Biochemist: The target is a RusA-like Holliday junction resolvase from Alphaproteobacteria, possibly just one domain of it. Where does our nanobody sit?

Structural biologist: Mainly on a helical surface, beside a strand and a loop. However plausible they seem, all these structures and binding effects are computed, not measured.

Biochemist: Here are the sequences, numbered sequentially without an antibody scheme.

Target: MTITLLGEPKSTSHIYHYHCKFGRPAGYMTAAGKALKEDYQWQARSQWSGPPLAGPLCVEVTLFFGTRRKADIDNFNKLWADALTGIAYEDDSQIERLTIVKGYDKARPRVEVALSPLVG

Starting nanobody, our first reference: EVQLVESGGGLVQPGGSLRLSCAASGSTVSSNPNAWYRQAPGKGRELVAGITTSGGTSYADSVKGRFTISRDNAKNTLYLQMNSLRPEDTAVYYCAFLIRDAELKRYGFYWGQGTLVTVSS

Predicted complex (target, then binder):
Amino acid sequence: MTITLLGEPKSTSHIYHYHCKFGRPAGYMTAAGKALKEDYQWQARSQWSGPPLAGPLCVEVTLFFGTRRKADIDNFNKLWADALTGIAYEDDSQIERLTIVKGYDKARPRVEVALSPLVG
Amino acid sequence: EVQLVESGGGLVQPGGSLRLSCAASGSTVSSNPNAWYRQAPGKGRELVAGITTSGGTSYADSVKGRFTISRDNAKNTLYLQMNSLRPEDTAVYYCAFLIRDAELKRYGFYWGQGTLVTVSS
């Protein structure tokens, strides 16, 4: 099963703000992050039929950036994974194998998420 | 070919109301998910409201309780009722359809040209 989330991929630092409160890390989602998560959730609900997948999952995600740039691609997975929770799966801890692929598409920047049951 | 034409934008005072319309051709509002997006000057485009083919609605937190998305399948038209408008709602509003391309087996957005909403205090 494949979900397409249209829009420029955004890093965790773009969607979350972290700071120390009383010597401890504290974080919250920025307004831009909340808006993008709501966008992804609407797109995912529009594509997903049936209940969330149960059990362990294998996921391949392709991050299609709108520009050719250096990107630390392991930092671009928090948002899509959070947005699909409760839609494609119940908890992102179900993801036991993750493949991250970097792509480029100036006309259609997006995140493509392919999900399958983990079989072995 | 899919064409989306927005109308109903304009200049309005804070607290006022506007109704945006998006007339569609080349595809139907009932067969595709539809949405309104907006883009304020110097900002990225953001989702305002979305509706699924089954009629489920979603709203950005900033507009919840003030804006209502709806569609008229007979007129093939998507609407956004905007009440209690604020200066921060000033933006170009875009109608969007999320359409699956059967040959590419991928979803893409189809966009209108946008309609300007200005809320001035």

What does Ile51Val/Tyr107His do?

Structural biologist: Predicted binding is essentially unchanged, so the reference stays. In CDR2, residue 51 only grazes target Trp42 either way. In CDR3, histidine keeps tyrosine's packing on target Gln47 and its backbone hydrogen bond to target Arg108, but loses target Thr4. Binder Thr52 gains contact with target Arg45, perhaps compensating.

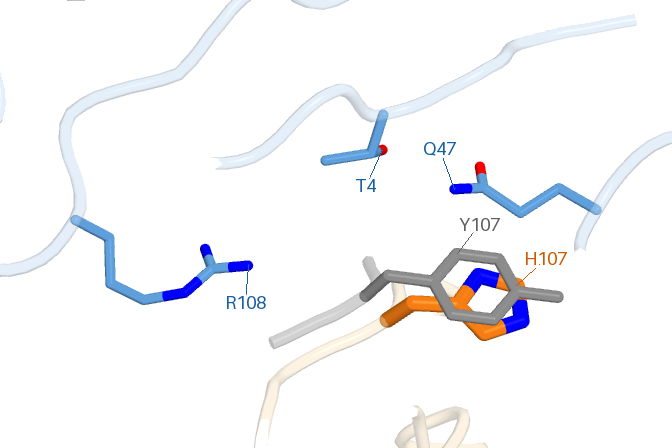
Tyr107His beside target Thr4, Gln47 and Arg108, with the old side chain gray, the new one orange and target residues blue. Dashes in these pictures mark polar contacts in a single prediction; the text goes by what most predictions agree on, which may be fewer bonds.

Biochemist: What about Ala35Gly/Tyr107Phe?

Structural biologist: Predicted binding is much weaker, with no reliable pose. The binder's Ala35, in CDR1, loses the methyl group that rests on target Trp42, while Tyr107 loses its hydroxyl. Since histidine appears tolerated at 107, I suspect the glycine, but neither replacement is isolated.

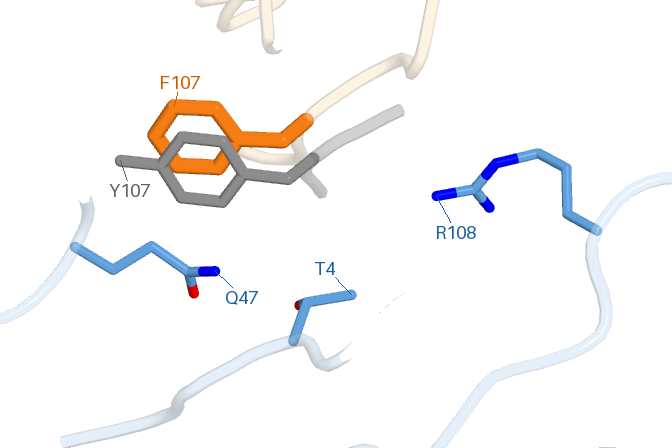
Tyr107Phe overlaid on the reference pose, near target Thr4, Gln47 and Arg108.

Biochemist: And Phe109Met?

Structural biologist: It gives stronger predicted binding and becomes the reference. This CDR3 phenylalanine packs against target Leu6, Trp42 and Gln43; methionine keeps Leu6 and Trp42. Its flexible, nonpolar chain may fit between them better than a rigid ring. Binder Arg106 also no longer lies near target Arg110, possibly easing repulsion.

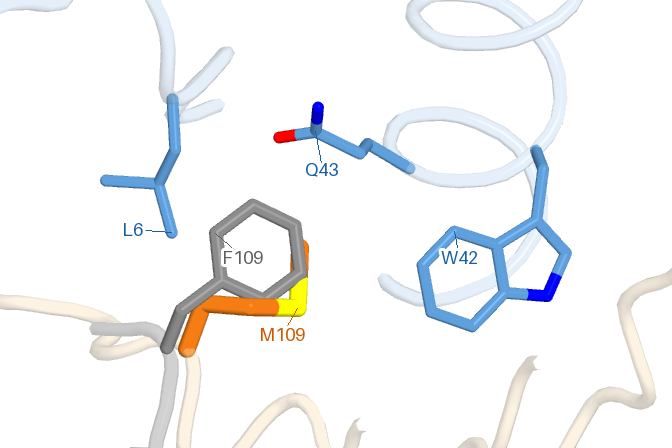
Phe109Met with target Leu6, Trp42 and Gln43.

Biochemist: How does Ala35Ile/Gly50Val fare?

Structural biologist: Much weaker binding is predicted, and the placement is uncertain. Binder Ala35 lies against target Trp42, and Gly50 in CDR2 just brushes it. Branched side chains could crowd that ring, though either replacement might be responsible.

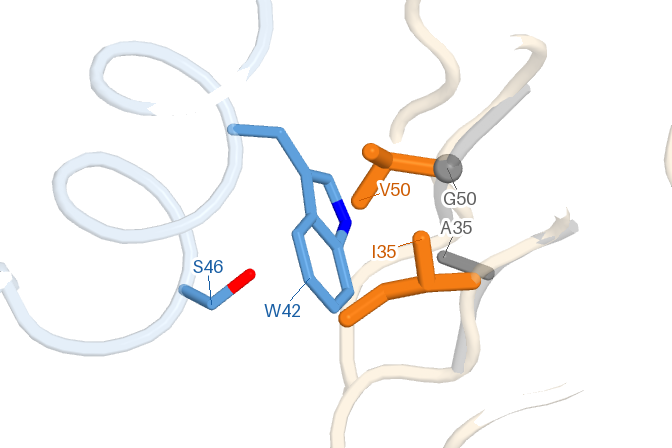
Ala35Ile/Gly50Val overlaid on the reference pose, near target Trp42 and Ser46.

Biochemist: What happens with Tyr107Glu?

Structural biologist: Predicted binding weakens. Glutamate might seem a good partner for target Arg108, but it hardly reaches it, and tyrosine's backbone hydrogen bond and packing on target Thr4 and Gln47 disappear. Binder Arg106 also stops packing on Arg108. New contacts from binder Asp61 to target Lys34 and Glu38, and from binder Leu98 to Trp42, apparently cannot replace what a ring provides here.

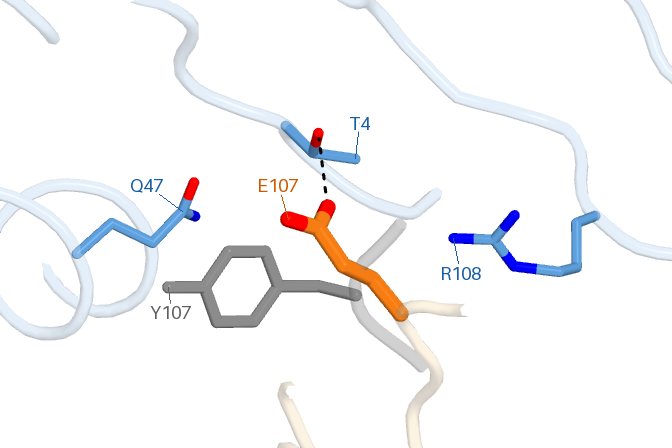
Tyr107Glu with target Thr4, Gln47 and Arg108.

Biochemist: What do you see for Gly50Tyr/Leu98Asn?

Structural biologist: Far weaker predicted binding, without a trustworthy pose. Binder Leu98, in CDR3, lightly touches target Leu6, Trp42, Gln43, Ser46 and Gln47. Asparagine makes that spot polar, while tyrosine at 50 adds bulk beside Trp42. Either could disturb the fit.

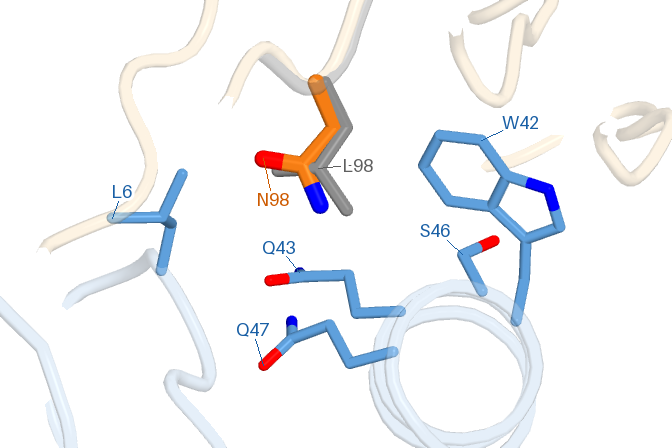
Leu98Asn overlaid on the reference pose, among target Leu6, Trp42, Gln43, Ser46 and Gln47.

Biochemist: And Gly50Ala by itself?

Structural biologist: Predicted binding is much weaker, and no dependable complex emerges. The glycine makes only glancing contact with target Trp42, yet one added methyl group is enough. I infer that its value is the room it leaves, or a backbone shape it permits.

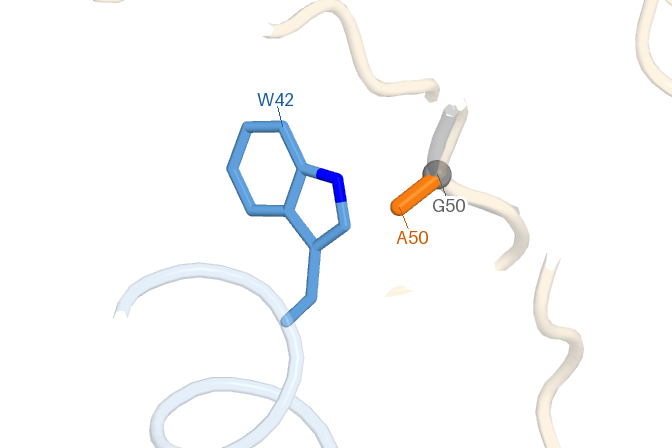
Gly50Ala overlaid on the reference pose, beside target Trp42.

Biochemist: How about Gly50Gln?

Structural biologist: Again the prediction is far weaker binding, with no settled pose. Glutamine is flexible and can form hydrogen bonds, but it still needs space beside target Trp42. With alanine, valine and tyrosine, the pattern suggests that any side chain here is a burden.

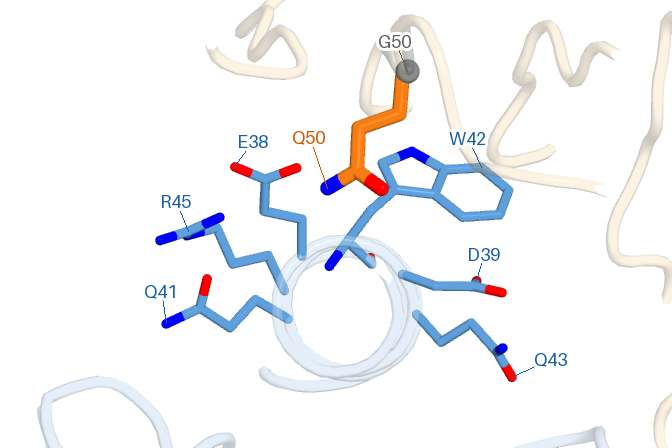
Gly50Gln overlaid on the reference pose, near target Glu38, Asp39, Gln41, Trp42, Gln43 and Arg45.

Biochemist: What does Pro33Phe/Tyr107Asp do?

Structural biologist: It greatly weakens predicted binding, leaving the pose unresolved. Binder Pro33, in CDR1, fits against target Trp42 and Ser46, where phenylalanine may be too large. Aspartate at 107 removes the ring, as glutamate does, so both replacements are suspect.

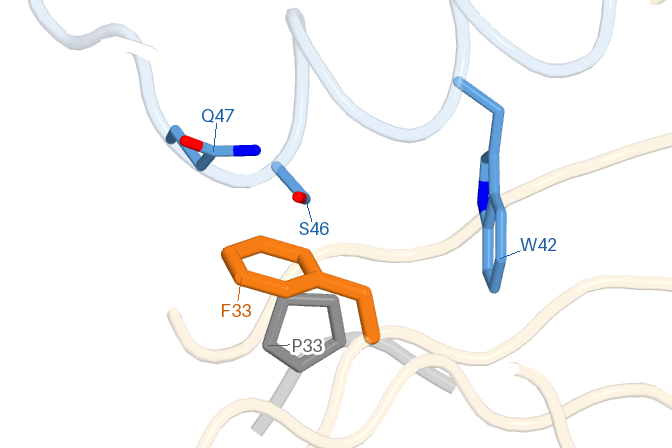
Pro33Phe with target Trp42, Ser46 and Gln47.

Biochemist: And Leu98Glu?

Structural biologist: Binding is predicted to be much weaker, with no credible placement. Leucine's contacts are light, but glutamate would put a charge near the nonpolar target Leu6 and Trp42, probably at the cost of shedding water. A preference for a nonpolar residue would also fit the asparagine variant.

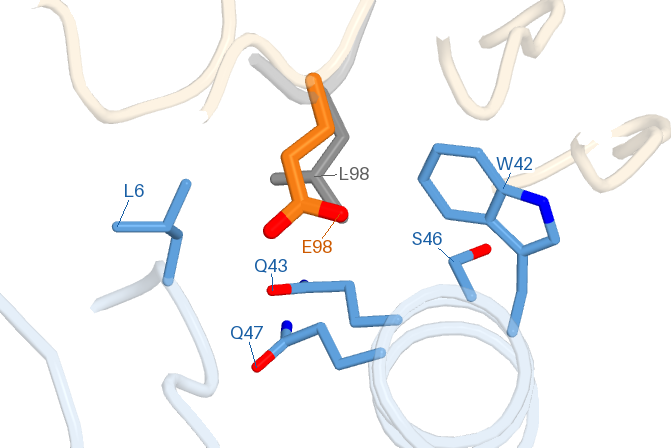
Leu98Glu overlaid on the reference pose, among target Leu6, Trp42, Gln43, Ser46 and Gln47.

Biochemist: Where does Thr52Phe/Arg106Phe leave us?

Structural biologist: With stronger predicted binding, and both replacements carry forward. In CDR2, Thr52 packs only against target Arg45, whereas phenylalanine also covers Trp42 and Ser46. In CDR3, Phe106 still packs against target Arg108 but no longer sets one positive charge beside another. Binder Leu98 also settles onto Trp42. Broader packing and reduced repulsion could each help; I cannot divide the credit.

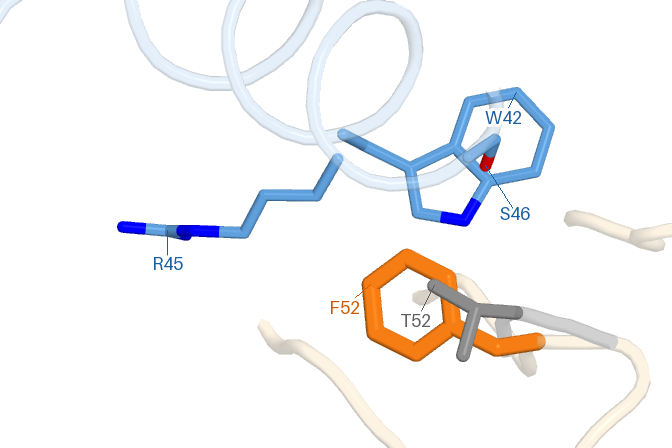
Thr52Phe with target Trp42, Arg45 and Ser46.

Biochemist: What about Gly108Leu in the binder?

Structural biologist: Predicted binding becomes far weaker, and the pose is unreliable. This CDR3 glycine only skims target Leu6, but it sits between binder Tyr107 and Met109. Leucine may crowd the site or bend the loop so that those neighbours lose their places.

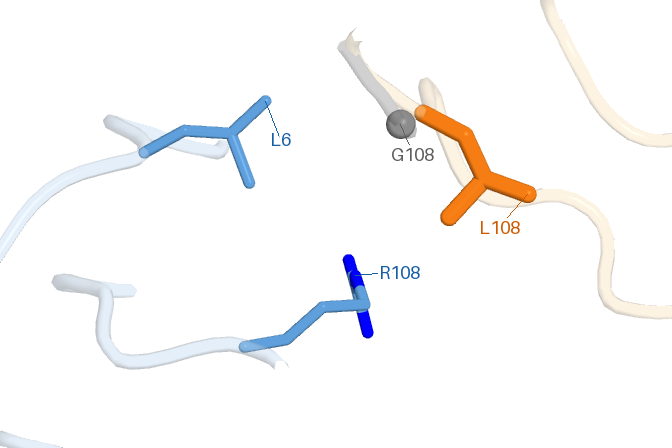
Gly108Leu overlaid on the reference pose, near target Leu6 and Arg108.

Biochemist: And Ser58Phe/Gly108Leu?

Structural biologist: Much weaker binding is expected, with no convincing pose. Binder Ser58, in CDR2, has only marginal contact with target Trp42 in the reference. Because Gly108Leu does this much harm alone, the variant says little about phenylalanine at 58.

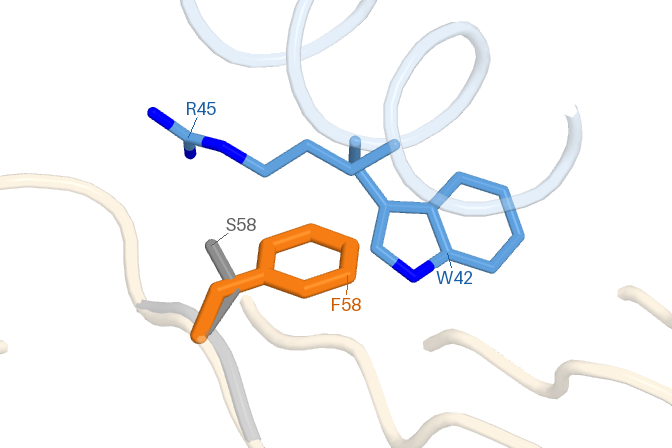
Ser58Phe overlaid on the reference pose, near target Trp42 and Arg45.

Biochemist: How does Ile51Met/Ser58Phe compare?

Structural biologist: Predicted binding is stronger, making this the reference. Where serine scarcely meets target Trp42, Phe58 packs against Glu38, Gln41 and Trp42, covering more of the helix. Met51 merely grazes Trp42, like isoleucine. The added ring is the likelier cause, although it is never tested alone.

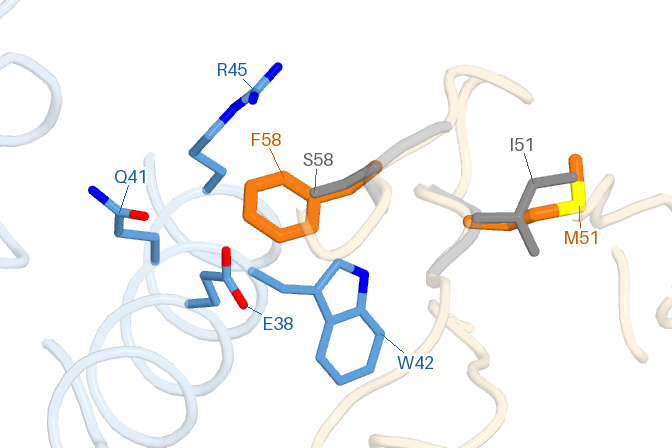
Ile51Met/Ser58Phe with target Glu38, Gln41, Trp42 and Arg45.

Biochemist: What happens with Arg100Tyr?

Structural biologist: The variant has far weaker predicted binding and no well-defined pose. Binder Arg100 makes no consistent contact with the target, so contacts do not explain this. It may support the shape of CDR3.

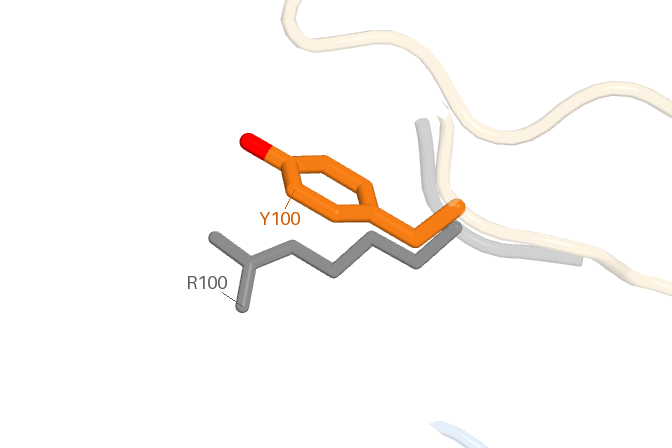
Arg100Tyr overlaid on the reference pose, with no target residue close enough to draw.

Biochemist: Which design comes out best overall?

Structural biologist: The one carrying Ile51Met/Thr52Phe/Ser58Phe/Arg106Phe/Phe109Met. Its predicted binding is much stronger than the starting nanobody's, and its interface is modelled with confidence.

Its sequence is: EVQLVESGGGLVQPGGSLRLSCAASGSTVSSNPNAWYRQAPGKGRELVAGMFTSGGTFYADSVKGRFTISRDNAKNTLYLQMNSLRPEDTAVYYCAFLIRDAELKFYGMYWGQGTLVTVSS

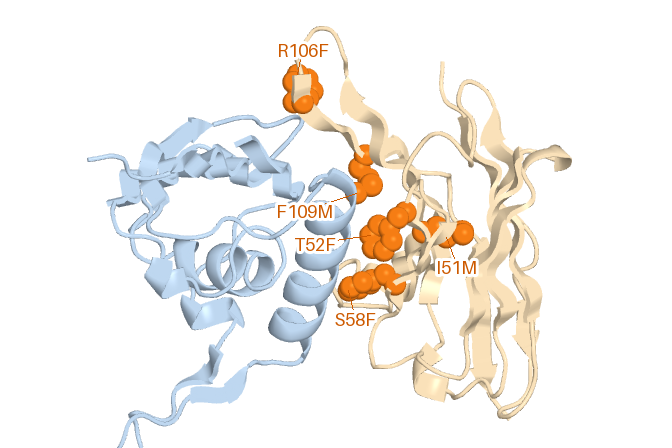
The final complex, with the target pale blue, the binder pale orange and side chains that differ from the start as orange spheres.

Biochemist: So what does this target want from a binder?

Structural biologist: The predictions favor a close, largely nonpolar enclosure around target Trp42. Binder Pro33, Ala35, Leu47 and Leu98 line it, with aromatic rings at 52 and 58 spreading along the helix and flexible Met109 reaching target Leu6 and Gln43. At the edge, they favor a ring at 107 against target Thr4 and Gln47, with its backbone bonded to Arg108, and uncharged Phe106 beside that arginine. The binder's framework adds polar contacts: Tyr37 hydrogen-bonds to target Asp39, and Asp61 forms a salt bridge with target Lys34.

They argue against enlarging binder Gly50 or Gly108, putting acidic residues at 98 or 107, or exchanging Arg100 for tyrosine. Changing binder Pro33 or Ala35 also looks risky, though that evidence comes only from paired replacements.